User: What surface does this nanobody cover on its target, a mycobacterial antibiotic biosynthesis monooxygenase?

Target: MPVTVILELKLKPESVPAAREVMGRALQVTRAFDGNLRTDVLVDEDDEAHWIIYELWDTVEHDEAYRAFRAGEGKLTELPPLLAAPPVKTRYITSDI

Starting nanobody: QVQLVESGGGLVQAGDSLRLSCAASGLTDSTLALGWFRQAPGREREFVASILWIDGSTYGTDSVKGRFAISRDNAKNTMYLQMNSLKPEDTAVYYCAAKVLLRTGWPIYYWGQGTQVTVSS

Co-folded model of the target and the binder:
Amino acid sequence: MPVTVILELKLKPESVPAAREVMGRALQVTRAFDGNLRTDVLVDEDDEAHWIIYELWDTVEHDEAYRAFRAGEGKLTELPPLLAAPPVKTRYITSDI
Amino acid sequence: QVQLVESGGGLVQAGDSLRLSCAASGLTDSTLALGWFRQAPGREREFVASILWIDGSTYGTDSVKGRFAISRDNAKNTMYLQMNSLKPEDTAVYYCAAKVLLRTGWPIYYWGQGTQVTVSS
């Protein structure tokens, strides 16, 4: 059953150009990962330093395998210095509504 | 269009090695990864391993870690799966796949015809 992951990023305003480069490379990996069905970067139209990463995964297990990769070999060491606040990750299931 | 042709499958004994090949043509800058999937009788197709097109990094499922290695030959647009220490549980049709990002943002897969690997105990 597919799951949606919403990752909210609050960037330091001066770091937006660097974050575009870091996340551009990182999300190529995300999109290539087994079970990623879609990944979009949504930028708040009133605050260019406020991003939502929308991710669609085929199963919970695919999301968990990807997160394990990012906790280990795939750790994004360049991202934390660019953030004004810790990322917020929330996972949702699709309703039949 | 993207075309993928597998070779190298066969019948082996437990503990043996095999190397599968996938000749790829038609790959573009929109290619995200090449990879291998497998499907055993009565089971759903499952991911085995992939190599990211942009940088050559690799990722494999836990059940094959340490035994299977994916690689590519940059000059030939050919991907390989080296399968060591084969077990009867590895018996399946192995498919080469290319994951390609459409302009719409949706990924699609291209698939090869499959090559049978059978591991007898």

Advisor: It covers a helix around target V29 to A32, the loop from F33 to N36, and strand residues L37, R38 and L56. Every structure and binding outcome here is computed, not measured. Numbering runs sequentially along each chain, without an antibody scheme, and mutations are always in the nanobody.

User: In CDR2, L52 packs on target V29 and A32. In CDR3, T104's backbone hydrogen-bonds to target R38. What's L52I/T104D likely to do to binding?

Advisor: Likely enhance it greatly, making this mutant the current lead. I52 also reaches target F33, and D104 keeps the backbone bond. Binder Y59 gains a hydrogen bond to target D34's backbone, and binder W106 adds target L37. Isoleucine's shape may fit better, or aspartate may complement the arginine's charge; either could be responsible.

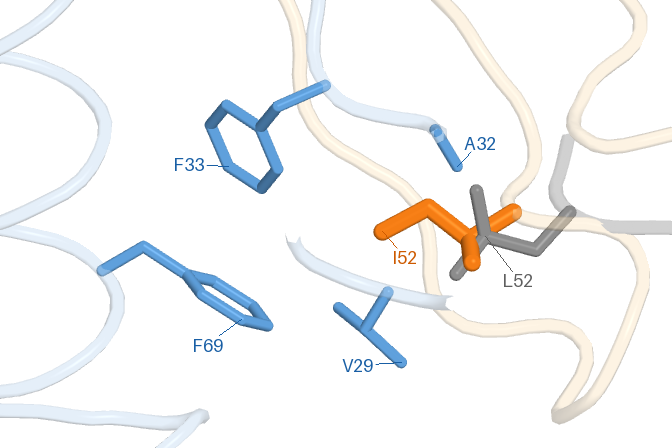
L52I beside target V29, A32, F33 and F69, with the old side chain gray, the new orange and target residues blue. The close-ups each come from a single predicted structure, whose polar contacts are dashed; the text goes by what most predictions agree on, which may be fewer bonds.

User: D55 grazes target V29, while Y59 packs on target F33 and D34 and bonds to the latter's backbone. Should I expect D55N/Y59F to leave binding intact, or change it?

Advisor: Change it for the worse, in the prediction. N55 still grazes V29. F59 packs on target F33 and F69 but loses D34, plausibly for want of a hydroxyl.

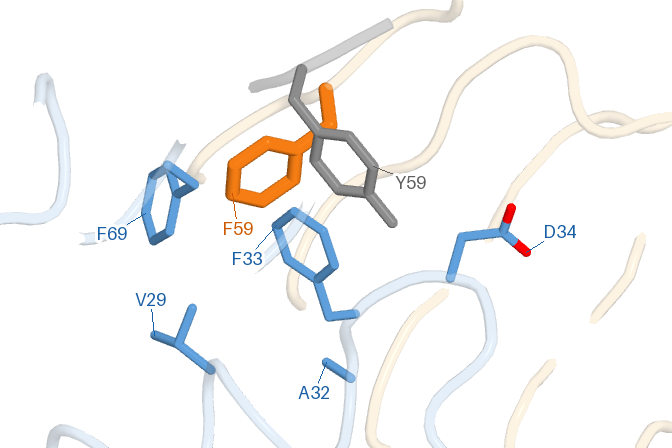
Y59F near target F33, D34 and F69.

User: At those same positions, would D55W/Y59N bind better or worse than the current lead?

Advisor: Much worse, as modelled. W55 packs on target V29, but N59 hardly reaches target F33, which binder I52 also loses. Asparagine is probably too short to replace tyrosine.

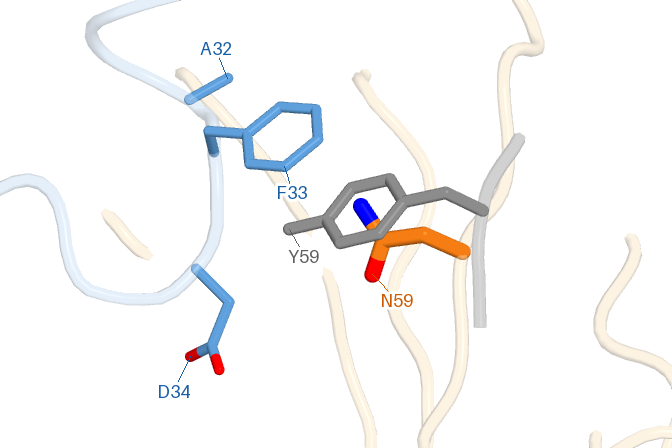
Y59N near target A32, F33 and D34.

User: I52 sits on target V29, A32 and F33, and S57 has no steady contact. Would the nanobody bind better or worse after I52R/S57N?

Advisor: Far worse, the models suggest, and they cannot place it reliably. A long, charged arginine probably suits that hydrophobic patch poorly.

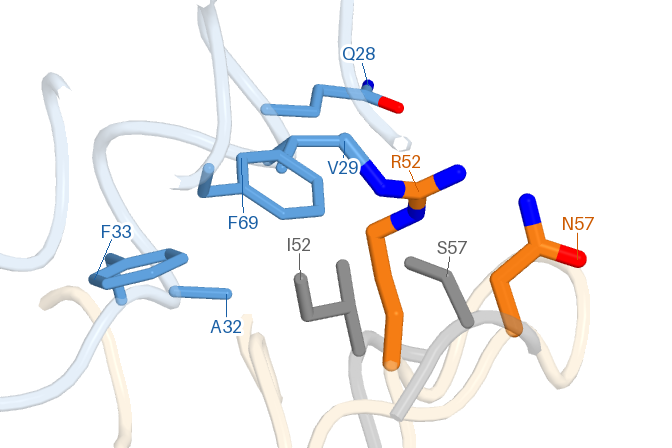
I52R/S57N near target V29, A32 and F33.

User: L32 in CDR1 packs on target R31 and A32, and L101 on R31. What's L32Y/L101T likely to do?

Advisor: Likely diminish binding sharply. Y32 keeps both contacts, but T101 loses its hold on R31. The cost could lie in tyrosine's bulk or threonine's shorter reach.

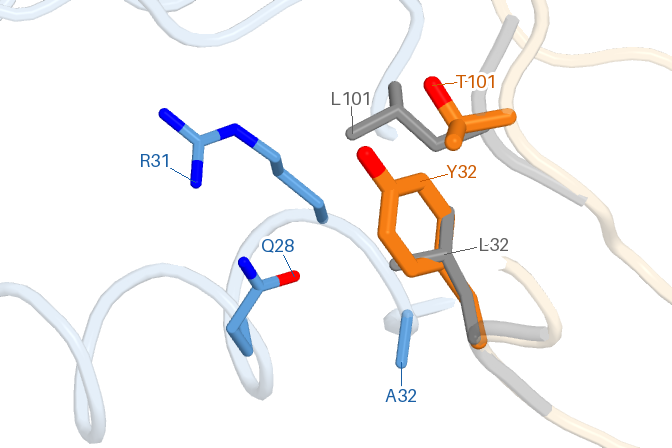
L32Y/L101T near target Q28, R31 and A32.

User: D55 skims target V29, and K99 hydrogen-bonds to the backbone of target R31, F33 and N36. Should I expect D55H/K99Q to change binding?

Advisor: Yes, expect a large loss, with no dependable binding position. Lysine's charged amine can serve several backbone carbonyls where the helix ends, which neutral glutamine probably cannot match.

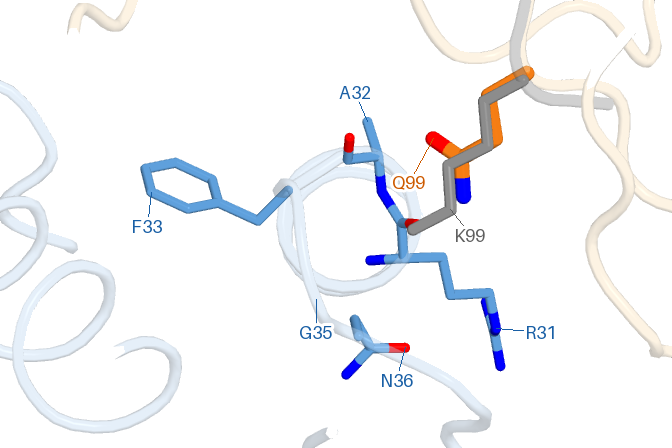
K99Q laid onto the earlier design's pose, near target R31, F33 and N36.

User: T58 brushes target E73, and Y59 holds target F33 and D34. Would T58V/Y59F bind better or worse than the current lead?

Advisor: Predictably placed on the target, but computed to bind worse. V58 has no steady contact, F59 again trades D34 for target F69, and binder I52 slips off target V29 and F33. A second loss with Y59F suggests the hydroxyl matters.

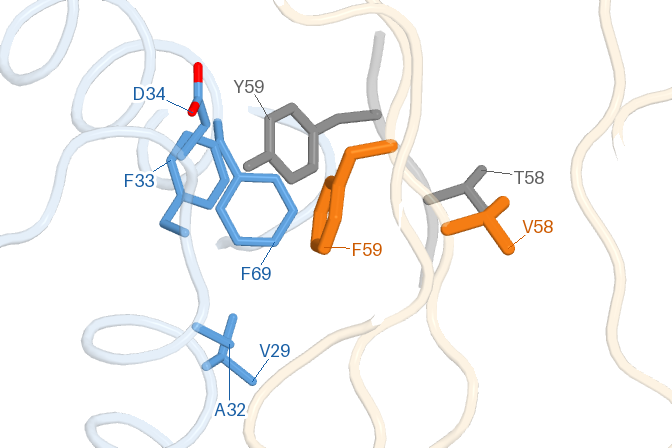
T58V/Y59F near target F33, D34 and F69.

User: With I52 on target V29, A32 and F33, and S57 free, would binding be better or worse after I52L/S57K?

Advisor: Much worse, by prediction. L52 misses F33, binder Y59 loses its bond to target D34, and K57 finds no lasting partner. This undoes gains seen with L52I/T104D while D104 remains, hinting that isoleucine's shape counts, though K57 may also hurt.

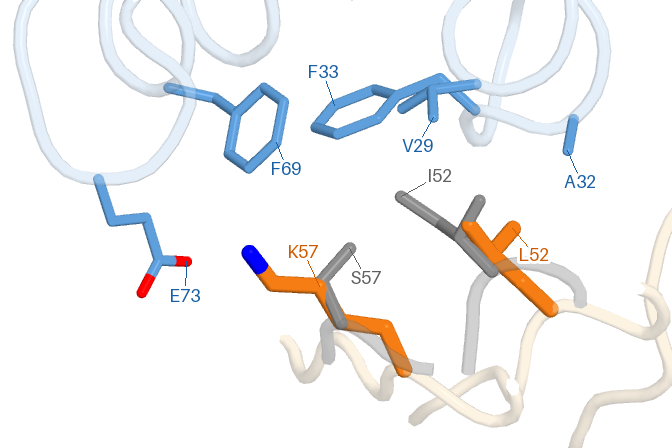
I52L/S57K near target V29, A32, F33 and E73.

User: I54 packs on target Q28, and L101 on target R31. What's I54T/L101F likely to do?

Advisor: Likely weaken binding greatly. T54 loses steady contact and F101 only brushes R31. Aliphatic side chains of the original size may lie best along these polar residues' carbon stems.

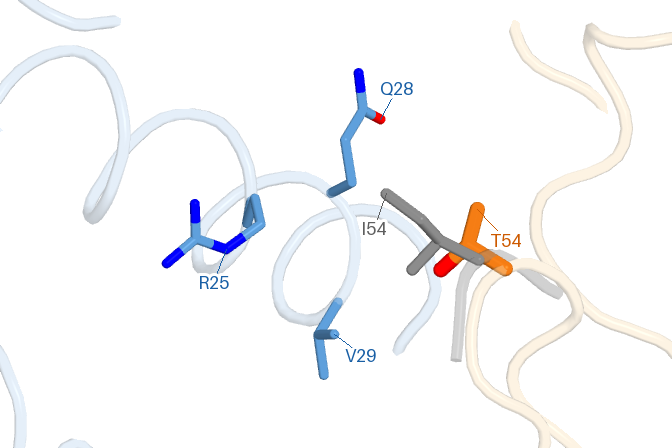
I54T near target R25, Q28 and V29.

User: W53 has no steady contact, while W106 packs on target L37, R38 and L56. Should I expect W53M/W106Y to change binding?

Advisor: Yes, for the better in the models, so this becomes the current lead. M53 makes no steady contact either, and Y106 keeps only R38. The contacts don't explain the gain.

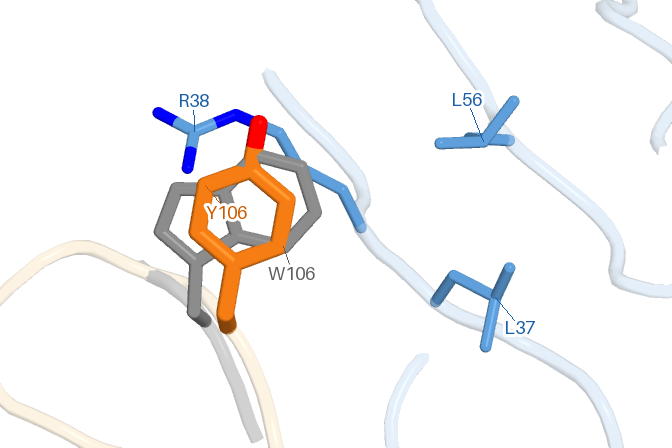
W106Y near target L37, R38 and L56.

User: I52 covers target V29, A32 and F33, and K99 bonds to the target backbone and packs on A32. Would I52V/K99W bind better or worse than the new lead?

Advisor: Far worse, as computed, with no trustworthy placement. Tryptophan probably cannot reproduce lysine's bonds, and valine offers less packing surface.

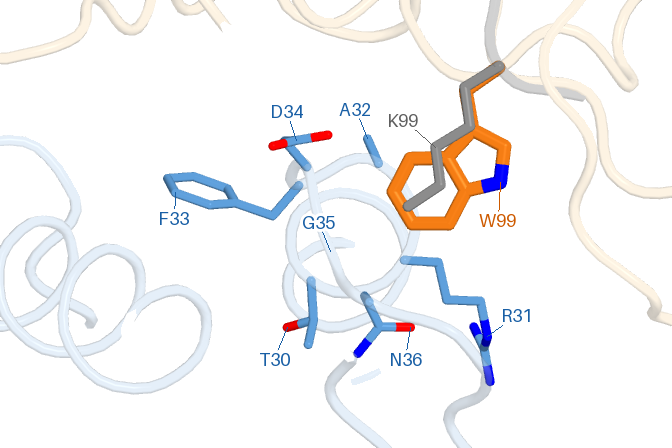
K99W laid onto the earlier design's pose, near target R31, F33 and N36.

User: Y106 rests on target R38, and P107 on target L37. Would the nanobody bind better or worse after Y106W/P107T?

Advisor: Better, the predictions say, and this is now the current lead. W106 recovers target L37 and L56, and binder L101 regains target R31. T107 still packs on L37 and hydrogen-bonds to the backbone of target N36 and L37, including a backbone-to-backbone bond with L37. Unlike proline, threonine has a hydroxyl and a backbone NH, which probably suit this strand edge.

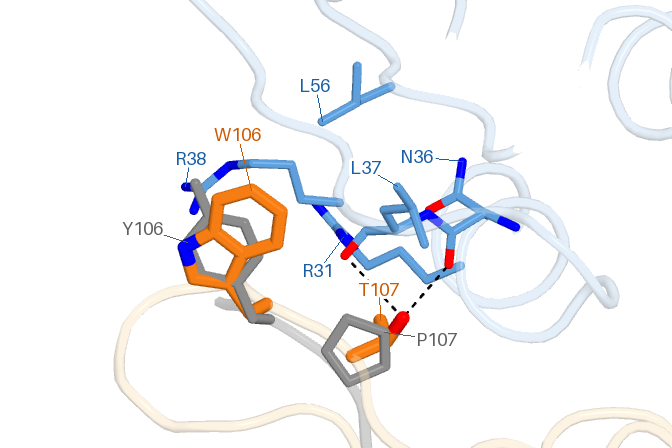
Y106W/P107T near target N36, L37, R38 and L56.

User: Neither D29 nor V100 steadily touches the target. What's D29S/V100E likely to do?

Advisor: Likely nothing much, so the current lead stays. Neither replacement makes steady contact, which may explain the tolerance.

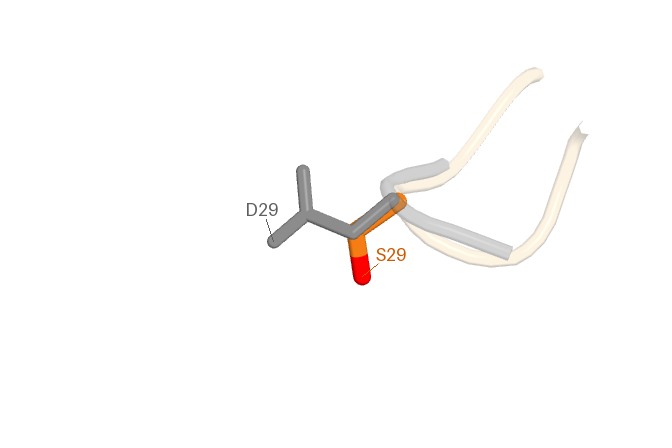
D29S, with no target residue close enough to draw.

User: T58 skims target E73, and K99 bonds to the backbone of target R31, F33 and N36. Should I expect T58Y/K99F to change binding?

Advisor: Yes, expect it to be much worse. Y58 still skims E73, while F99 packs on target F33 and D34 without lysine's bonds. Binder Y109 gains a bond to target G35's backbone, but binder T107 loses hydrogen bonds to target N36 and L37. Packing apparently cannot replace the polar network.

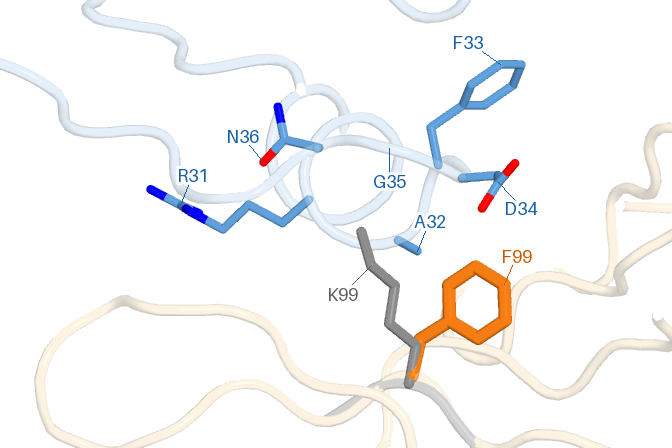
K99F near target R31, F33, D34 and N36.

User: D55 grazes target V29, and Y109 hydrogen-bonds to target D34. Would D55E/Y109E bind better or worse than the current lead?

Advisor: Neither; it is predicted about the same, and isn't kept. E55 packs on V29, while E109 puts a negative charge near D34. The effects may cancel, or both may be minor.

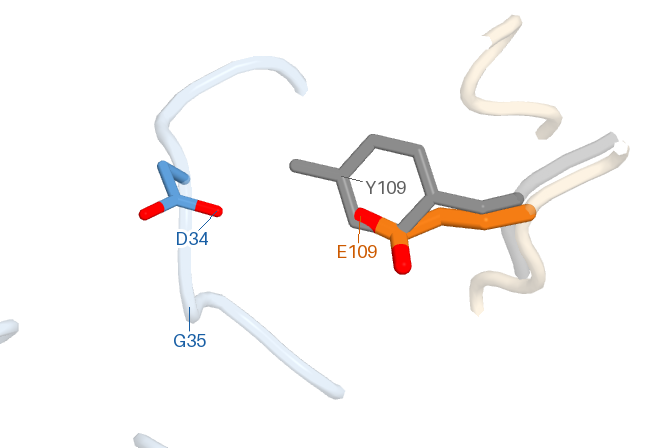
Y109E near target D34 and G35.

User: I54 lies against target Q28, and K99 bonds to the target backbone at the helix end. Would binding be better or worse after I54T/K99Y?

Advisor: Far worse in the models, which settle on no convincing arrangement. Losing lysine's amine is a plausible cause, though I54T has also appeared in another poor mutant.

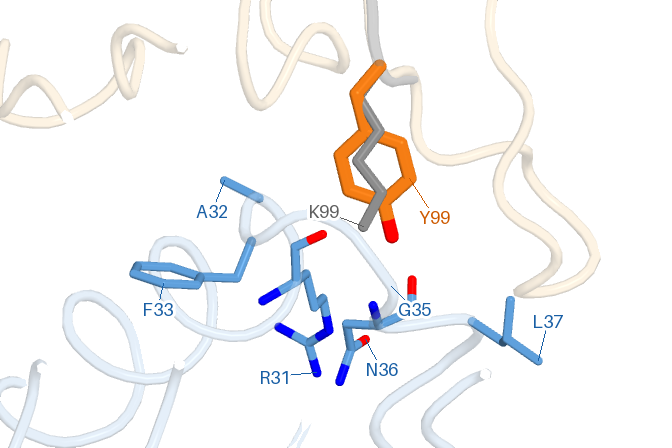
K99Y laid onto the earlier design's pose, near target R31, F33 and N36.

User: L32 packs on target R31 and A32, and D104's backbone bonds to target R38. What's L32H/D104N likely to do?

Advisor: Likely diminish binding. H32 adds target Q28 and N104 keeps the backbone bond, but binder T107 stops packing on target L37. Histidine's polarity or the lost negative charge near R38 could be the cause.

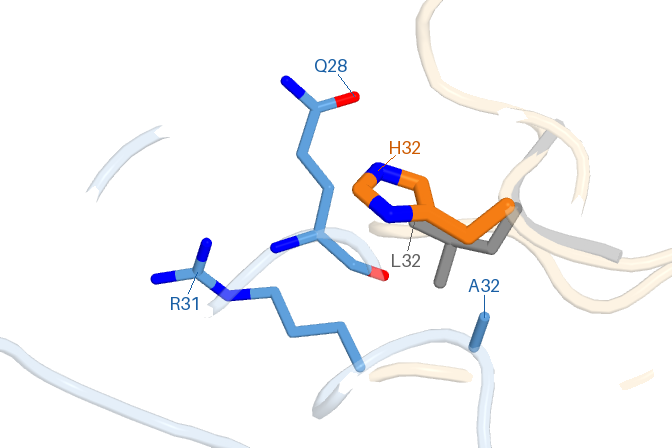
L32H near target Q28, R31 and A32.

User: Which design comes out best overall?

Advisor: The current lead, L52I/W53M/T104D/P107T, with W106 restored. It is predicted to bind far better than the start, through a confidently modelled interface.

Final nanobody: QVQLVESGGGLVQAGDSLRLSCAASGLTDSTLALGWFRQAPGREREFVASIIMIDGSTYGTDSVKGRFAISRDNAKNTMYLQMNSLKPEDTAVYYCAAKVLLRDGWTIYYWGQGTQVTVSS

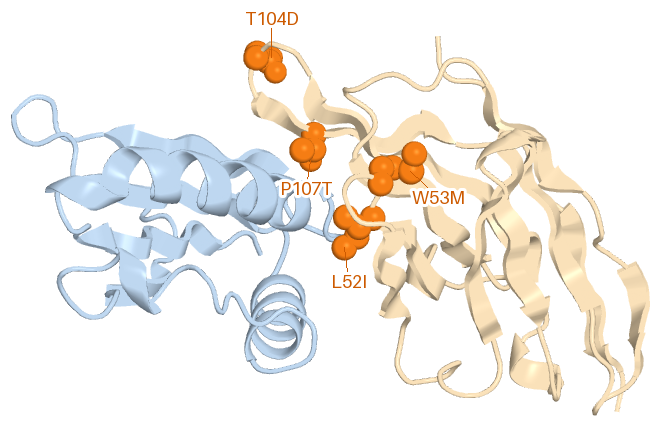
The final complex, target pale blue and nanobody pale orange, with side chains that differ from the start as orange spheres.

User: What does this target want from a binder?

Advisor: The predictions favor hydrogen bonds to its exposed backbone, surrounded by well-fitted packing. Binder K99 supplies an amine for target R31, F33 and N36, Y59 a hydroxyl for target D34, and T107 bonds to target N36 and L37. Binder D104's backbone meets target R38.

For packing, they favor branched aliphatic residues along the helix, at binder L32, I52, I54 and L101. Binder W106 covers target L37, R38 and L56, though tyrosine appears workable there, and framework F37 and F47 rest on target D34. Binder positions 29 and 100 look tolerant.

They argue against replacing K99, removing Y59's hydroxyl, putting a charge at binder position 52, or swapping the helix-facing aliphatics for polar or aromatic residues. Since the mutations come in pairs, each single-position preference remains an inference.